The starting design is an antibody Fv directed at a DUF5659 domain-containing protein from Thermodesulfobacteriota.

Target sequence: MEPQWLYTQLSIVAERLGIALLETNLKHEKPPVKSGICKIGRRYIVITDRQDPIEKRIDLLASCLKLHDLNHVYLLPKIRDFLDRQ

Starting design: VH: QVQLKQSGAELVRPGASVKLSCKASGYTFTRDIMNWLKKRPGQGLEWIARISPSNGISYYNENFKDKATLTAEKSSSNVYMQLSSLTSEDSAVYFCAREYFDLDRKIYFGLDVWGTGTTVTVSS VL: DIVMTQSQKFMSTSGGDRVSITCKTSQNVYSEVAWFQQKPGQSPKLLIYSASKRFTGVSDRFTGSGSGTEFIFTISYAQSEDLADYFCHQNGGEPLTFGAGTKLELK

Backbone model:
Amino acid sequence: MEPQWLYTQLSIVAERLGIALLETNLKHEKPPVKSGICKIGRRYIVITDRQDPIEKRIDLLASCLKLHDLNHVYLLPKIRDFLDRQ
Amino acid sequence: QVQLKQSGAELVRPGASVKLSCKASGYTFTRDIMNWLKKRPGQGLEWIARISPSNGISYYNENFKDKATLTAEKSSSNVYMQLSSLTSEDSAVYFCAREYFDLDRKIYFGLDVWGTGTTVTVSS
Amino acid sequence: DIVMTQSQKFMSTSGGDRVSITCKTSQNVYSEVAWFQQKPGQSPKLLIYSASKRFTGVSDRFTGSGSGTEFIFTISYAQSEDLADYFCHQNGGEPLTFGAGTKLELK
């Protein structure tokens, strides 16, 4: 499964769930800031570093998606299989 | 000094479209979420939508998904909101507001800086 | 949608008194409530975030309390520069929602 395609598909799912996705260059911060997931009440913000390997960004986004009830969300079969294995 | 400068007042006809702008300065534009809100007299503010300027991903209040479209232009640090198919119900003051999360301290401040508002008047 | 209710549309002060404004929410919003001050012709100003924390530079005369579904904003010693609209806001759920506001007036 092509990593950029997977990241794009996960980003689409995140958008439909109302997850805010921030993609910025975190290593330019002083002090440097780590990527992560923030929960604010029922809301989520995923903060990714554009300079991280795509696999790390995929794992971060997938971990946020798994915090949601996905049983009533349409997912492509390959995406559902990927998230179930995480 | 974080500032959000909004475009000037608009007088428009029913059925037309209008594009409002919000120029950010004093912070890294792509780091923070931008929101748009509607204020009519005698009513509370209504949240329209938010955009992540880093990637252009937006999330809309269901009541506005067929009315508003958000875009961001990183090169100018501008966020835009287009309002379509205008009616008298769209006459309001529209605000942009930065949603600020302090990444270093991991503190969520919320809508900490607002623009001064753009008045849109839809004439009959 | 989470409804934010401010039952008092207007409040009066003679100056120097304590003013309290209540905001009730239709659903649990944990501590994800903010309070704003807005003067005529100006942008809203964030005063309180996370129910009880003062934003940078905000006078200690402004306090917030509450959690869940009931929140209180208090001005401990009201001054003439405090005459404004005050409204609550929840950011714990989408869509983001706001109270209709309470106008603090001089008696």
């Amino acid at each position: 499964m092509e990593p950029q395609w997977l990241y794009t598909q996960l980003s689409i799912v995140a958008e439909r769930l109302g997850i805010a996705l921030l993609e910025t260059n975190l290593k330019h911060e002083k002090p440097p800031v780590k990527s992560g997931i923030c929960k604010i009440g029922r809301r989520y913000i995923v903060i990714t570093d554009r300079q991280d390997p795509i696999e790390k960004r995929i794992d971060l986004l997938a971990s946020c998606l798994k915090l949601h009830d996905l049983n009533h969300v349409y997912l492509l079969p390959k995406i559902r299989d990927f998230l179930d294995r995480q | 000094q974080v500032q959000l400068k909004q475009s000037g007042a608009e007088l428009v006809r029913p059925g037309a479209s209008v594009k409002l702008s919000c120029k950010a300065s004093g912070y890294t534009f792509t780091r923070d979420i931008m929101n748009w809100l509607k204020k009519r007299p005698g009513q509370g503010l209504e949240w329209i939508a938010r955009i992540s300027p880093s990637n252009g991903i937006s999330y809309y209040n269901e009541n506005f998904k067929d009315k508003a479209t958000l875009t961001a232009e990183k090169s100018s640090s501008n966020v835009y909101m287009q309002l379509s198919s205008l009616t008298s119900e769209d006459s309001a003051v529209y605000f942009c507001a930065r949603e600020y999360f302090d990444l270093d301290r991991k503190i969520y401040f919320g809508l900490d800086v607002w623009g001064t508002g753009t008045t849109v008047t839809v004439s009959s | 949608d989470i409804v934010m209710t401010q039952s008092q549309k207007f409040m009066s002060t003679s100056g120097g008194d304590r003013v309290s404004i209540t905001c009730k929410t239709s659903q649990n919003v944990y501590s994800e409530v903010a309070w704003f001050q807005q003067k005529p012709g100006q942008s809203p100003k964030l005063l309180i975030y996370s129910a009880s924390k003062r934003f940078t530079g905000v006078s200690d005369r402004f306090t917030g309390s509450g959690s869940g579904t009931e929140f209180i904003f208090t001005i401990s010693y009201a001054q003439s520069e405090d005459l404004a609209d005050y409204f609550c806001h929840q950011n714990g759920g989408e869509p983001l929602t706001f109270g209709a506001g309470t106008k603090l007036e001089l008696k």

Numbering runs sequentially along each chain. Binder residues carry HC or LC, for heavy or light chain, and unprefixed residues belong to the target. All structures and changes in binding described here are predicted, not measured.

CDR-H2 lies along the target from E15 to E23, while HC R31 forms a salt bridge with E29. CDR-H3 covers a hydrophobic patch that includes V33, I40, I45 and I47. The light chain meets the G41–R42 loop, and both chains surround R43. Each mutant is compared with the template, the best design so far.

## Mutant 1

HC I57→L alters a CDR-H2 residue that packs against E15. The model suggests that this substitution raises affinity, and the mutant becomes the template. Leucine reaches S11 as well as E15, probably because branching farther from the backbone suits this helix surface. HC S54 also gains a hydrogen bond to E23, while HC R50 leaves A20.

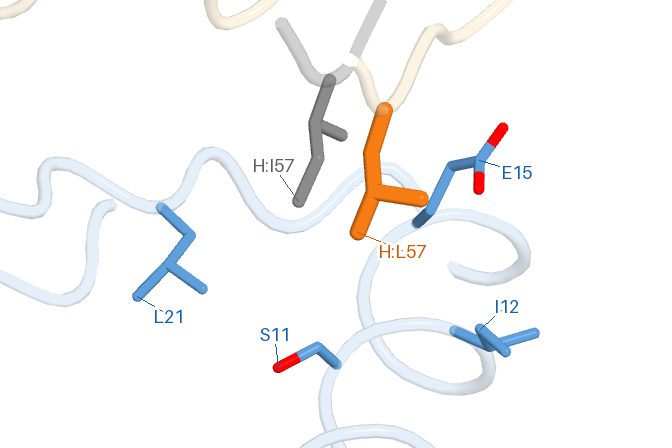
HC I57→L beside S11, I12, E15 and L21, with the old side chain gray, the new one orange and target residues blue. The close-ups each come from a single predicted structure, whose polar contacts are dashed; a bond that most other predictions lack is treated as absent in the text.

## Mutant 2

HC S54→P replaces a serine hydrogen-bonded to E23, and LC Y30→W enlarges a ring resting on G41 and R42. The predicted verdict is an impaired binder. Tryptophan keeps the same partners, but proline only grazes the target. Its inability to donate a hydrogen bond may explain the loss, although neither substitution is tested alone.

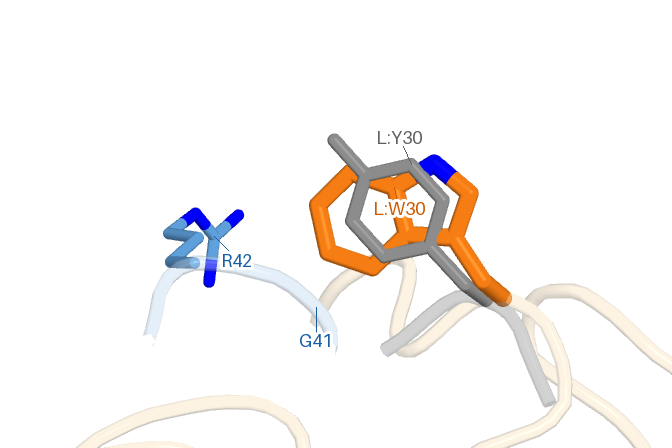
LC Y30→W beside G41 and R42.

## Mutant 3

LC E32→L removes a charge from a CDR-L1 position that packs against I40. The computed consequence is greatly weakened binding, and the model cannot place the binder reliably. Leucine would seem a natural partner for isoleucine, so the contacts do not explain this result.

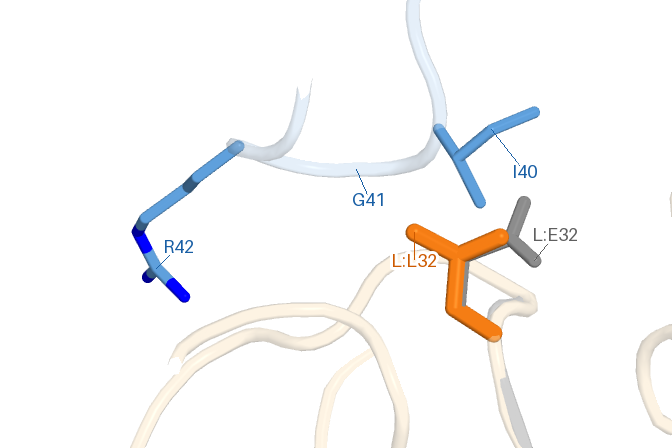
LC E32→L laid onto the template's pose, near I40, G41 and R42.

## Mutant 4

HC R31→H replaces the arginine paired with E29, and HC L57→Q puts an amide where leucine meets S11 and E15. This mutant shows a predicted loss of affinity. The binder adopts a different pose, in which neither new residue holds a lasting contact. Histidine is shorter and mostly uncharged, and glutamine is polar, so either could loosen the original fit.

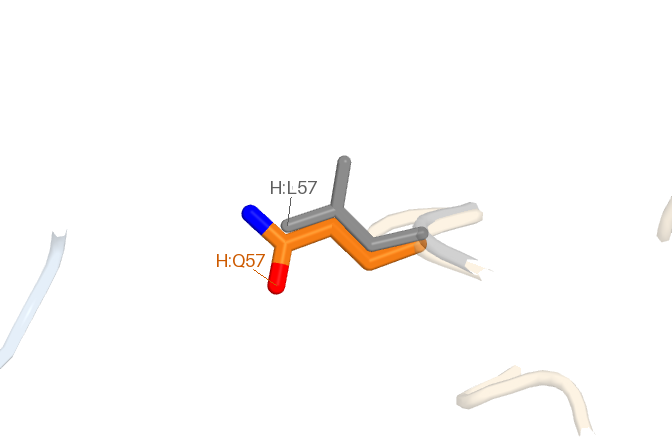
HC L57→Q, with the template laid onto the new pose and no target residue close enough to draw.

## Mutant 5

LC G93→L adds a side chain in CDR-L3, where glycine only brushes R43. Set against the template, the mutant is predicted to bind about equally well, and it is not retained. Leucine packs against R42 and HC R50 regains A20, so there appears to be room here but little reward for filling it.

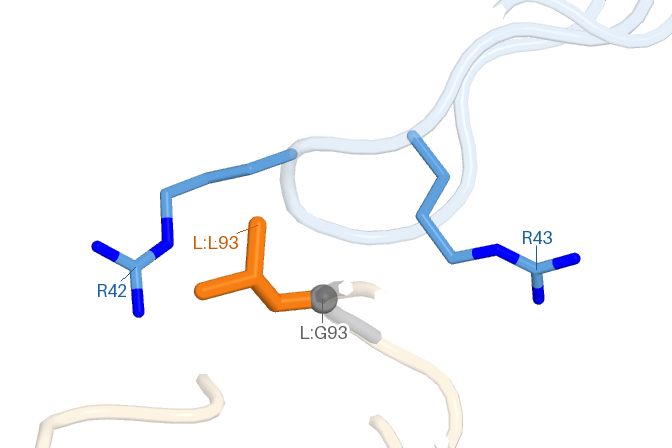
LC G93→L beside R42 and R43.

## Mutant 6

LC G92→I changes the neighboring glycine, whose backbone hydrogen-bonds to the backbone of R42. The model suggests that affinity falls far below the template's, and it finds no dependable pose. Isoleucine branches right beside the main chain and may disturb the loop shape that this bond requires.

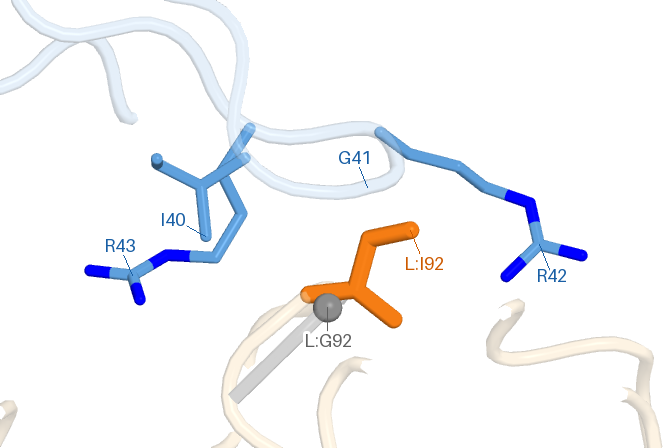
LC G92→I laid onto the template's pose, near I40, G41, R42 and R43.

## Mutant 7

HC R31→G removes the side chain paired with E29, while HC L57→I restores the original residue in place of the leucine touching S11 and E15. The computed verdict is a severely impaired binder, with no trustworthy placement. Since the starting design accommodates isoleucine, suspicion falls mainly on the missing arginine, though this pair cannot prove it.

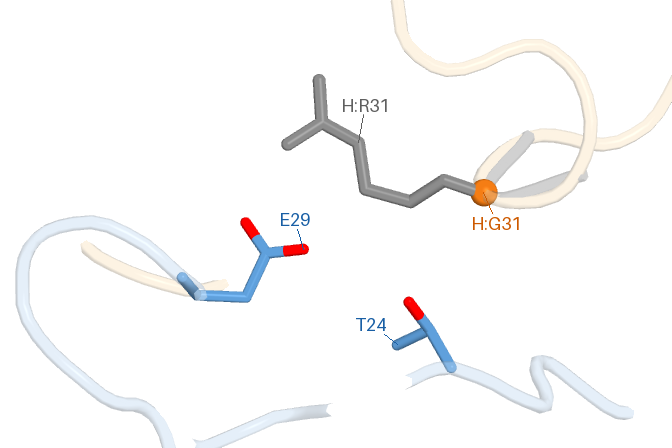
HC R31→G laid onto the template's pose, near T24 and E29.

## Mutant 8

LC N91→S and LC G92→Y change adjacent residues whose backbones hydrogen-bond to R43 and R42, respectively. The predicted consequence is strengthened binding, and both substitutions enter the template.

Both backbone bonds survive, and tyrosine packs against G41 and R42. Unlike isoleucine, it is unbranched at its first side-chain carbon, which may be why it fits. The heavy chain also adjusts: HC T30 gains T24 and HC I33 gains I45, while HC S54 loses its bond to E23 and CDR-H3 gives up some packing. The gain cannot be assigned to either substitution alone.

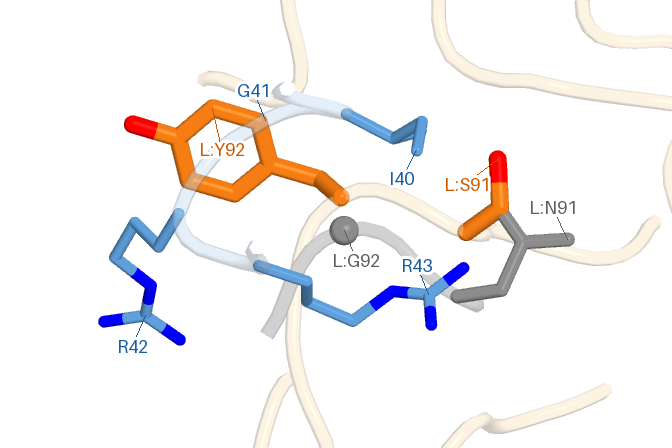
LC G92→Y and LC N91→S beside I40, G41, R42 and R43.

## Mutant 9

HC I33→L reshapes a side chain lying against A20, L22 and I45, and LC E94→S removes one that packs and forms a salt bridge with R43. The mutant shows a large predicted loss of affinity. The pose shifts, leucine keeps only L22, and serine no longer engages R43. Poorer hydrophobic fit and the missing charge are both plausible causes.

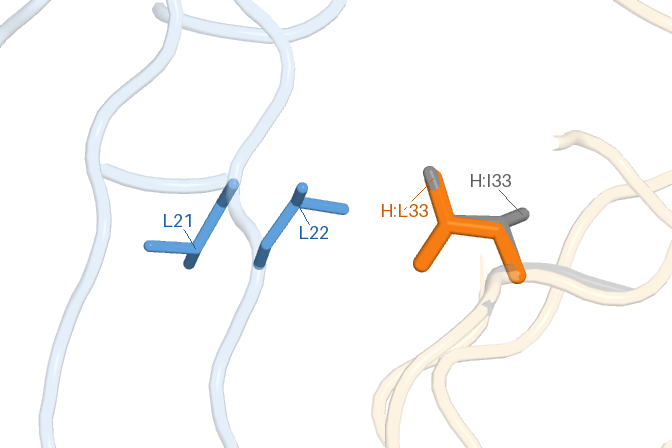
HC I33→L near L21 and L22, with the template laid onto the new pose.

## Mutant 10

HC N55→S shortens a residue that hydrogen-bonds to E23 and the L21 backbone, while HC E99→R reverses a charge paired with R43. Set against the template, this is predicted to be a much weaker binder. The pose moves, serine scarcely reaches E23, and the new arginine sits close to R43. Repulsion and lost hydrogen bonds may both contribute.

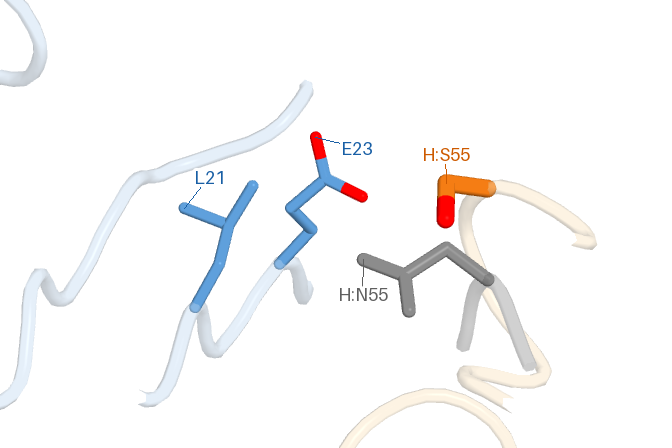
HC N55→S beside L21 and E23.

## Mutant 11

HC R31→G now comes alone, at a position that packs against T24 as well as pairing with E29. The model suggests that it leaves affinity much lower, and no reliable complex emerges. This isolates the position: the arginine probably anchors CDR-H1, although glycine may also make the loop too flexible.

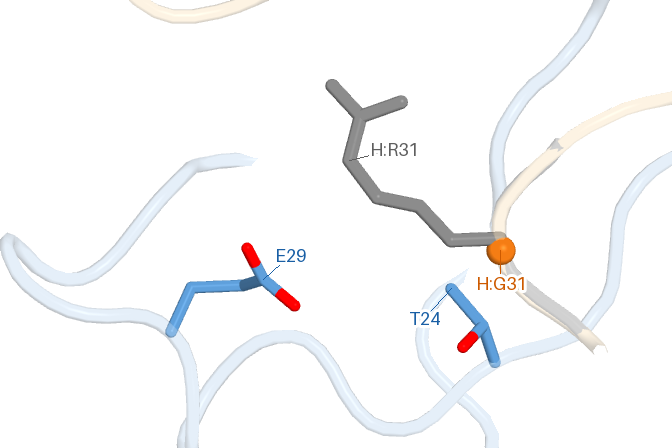
HC R31→G laid onto the template's pose, beside T24 and E29.

## Mutant 12

HC S52→N enlarges a CDR-H2 residue hydrogen-bonded to the L21 backbone. The predicted verdict is a badly impaired binder. Asparagine keeps that bond, but the pose shifts, separating HC T30 from T24 and HC I33 from A20. The larger group apparently preserves its own contact at its neighbors' expense.

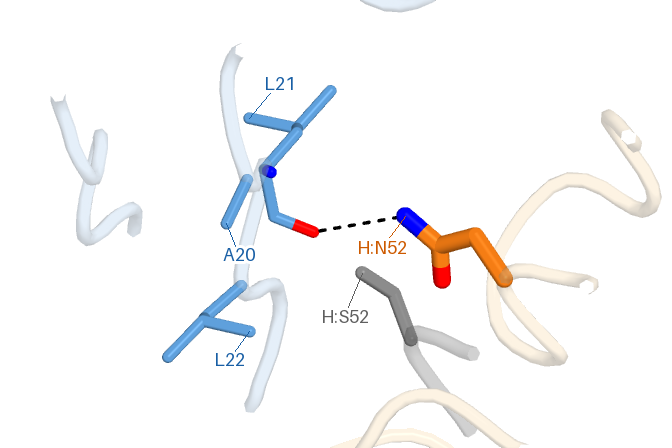
HC S52→N beside A20, L21 and L22.

## Mutant 13

HC S52→T adds a methyl group to the same serine, and LC L96→F places a ring where leucine packs against R43. The computed consequence is weakened binding. Threonine trades the L21 bond for packing on A20 and L22. Phenylalanine still touches R43, but the salt bridge from LC E94 disappears. Crowding at either site could be responsible.

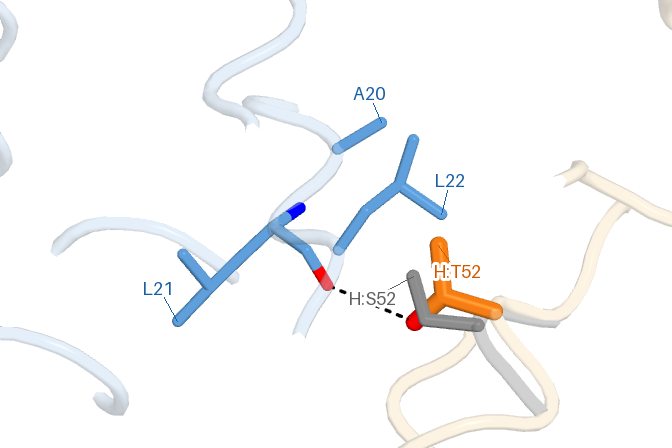
HC S52→T beside A20, L21 and L22.

## Mutant 14

HC D32→A changes a residue at the fringe of L22, and LC E32→L changes one that now only grazes I40 and G41. The mutant shows a predicted gain in affinity and becomes the template.

Leucine packs against I40, while alanine remains peripheral. HC L103 gains L26 and HC D104 gains V33, though HC R31 leaves T24. Removing two acidic groups near hydrophobic surface may lower the cost of burial. The same leucine fares very poorly in mutant 3, so its effect seems to depend on the accompanying alanine, the altered CDR-L3, or both.

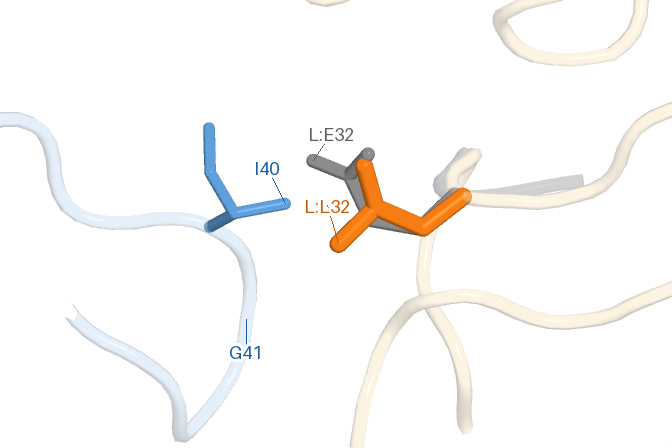
LC E32→L beside I40 and G41.

## Mutant 15

LC Y92→G removes the ring resting on G41 and R42, at a position whose backbone also bonds to R42. Set against the template, the mutant is predicted to be an equivalent binder, so tyrosine stays. Glycine loses the packing but keeps the backbone bond, suggesting that the ring adds little in this background.

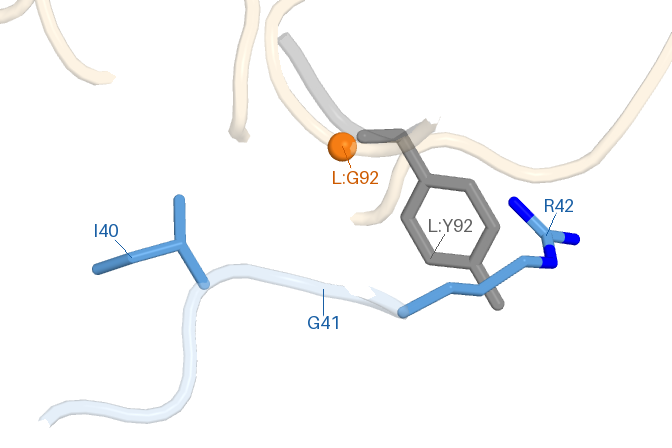
LC Y92→G beside I40, G41 and R42.

## Mutant 16

HC S52→K puts a long, charged side chain in place of the serine bonded to the L21 backbone. The model suggests that affinity drops sharply. Lysine forms a salt bridge with E15 and packs against A20 and L22, but the L21 bond is gone. HC I33 and HC R50 both lose A20, and HC R50 also loses its bond to G18. As with asparagine and threonine, space appears to be limiting.

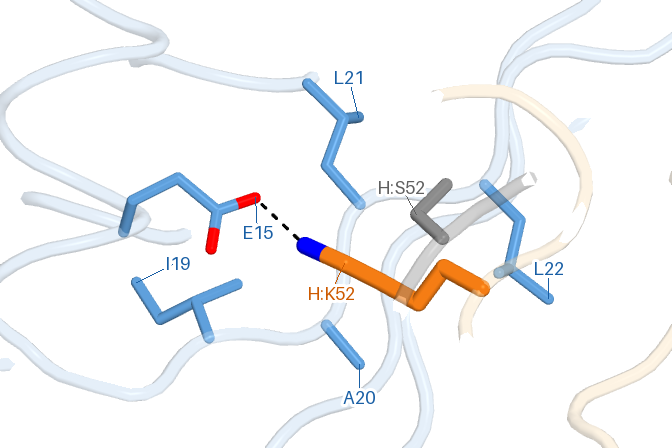
HC S52→K beside E15, I19, A20, L21 and L22.

## What the target favors

The best design is mutant 14, which carries HC D32→A, HC I57→L, LC E32→L, LC N91→S and LC G92→Y. Its interface is modelled with confidence, and it is predicted to bind far better than the starting design.

Final design: VH: QVQLKQSGAELVRPGASVKLSCKASGYTFTRAIMNWLKKRPGQGLEWIARISPSNGLSYYNENFKDKATLTAEKSSSNVYMQLSSLTSEDSAVYFCAREYFDLDRKIYFGLDVWGTGTTVTVSS VL: DIVMTQSQKFMSTSGGDRVSITCKTSQNVYSLVAWFQQKPGQSPKLLIYSASKRFTGVSDRFTGSGSGTEFIFTISYAQSEDLADYFCHQSYGEPLTFGAGTKLELK

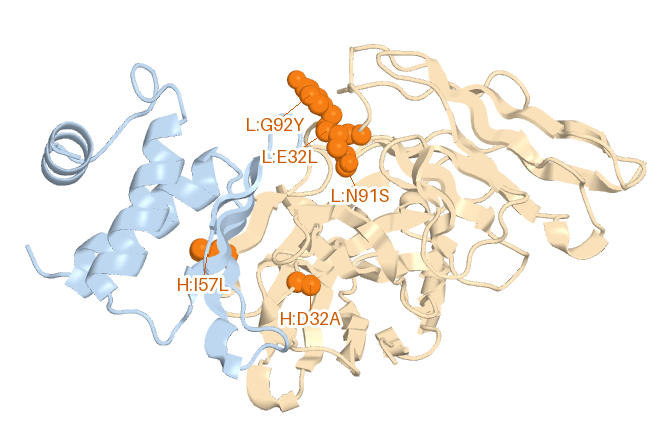
The final complex, with the target pale blue, the binder pale orange and side chains that differ from the start as orange spheres.

The predictions favor matched charges at two sites: HC R31 opposite E29, and HC E99 and LC E94 around R43, although the two glutamates are changed only alongside other substitutions. Along A20 to E23, they favor a small hydroxyl at HC 52, with hydrogen-bonding neighbors at HC 54 and HC 55.

Hydrophobic side chains suit HC 33 against L22 and HC 57 against the helix bearing S11 and E15. HC F101, HC L103 and HC Y108 cover the nonpolar patch, though none is varied. Leucine at LC 32 is favored beside I40 only in company with the other retained substitutions. At LC 92, the backbone bond to R42 appears to matter more than side-chain packing.

The predictions argue against enlarging HC S52, placing isoleucine at LC 92, removing HC R31 or adding positive charge beside R43. They do not favor a new contact that displaces an established network.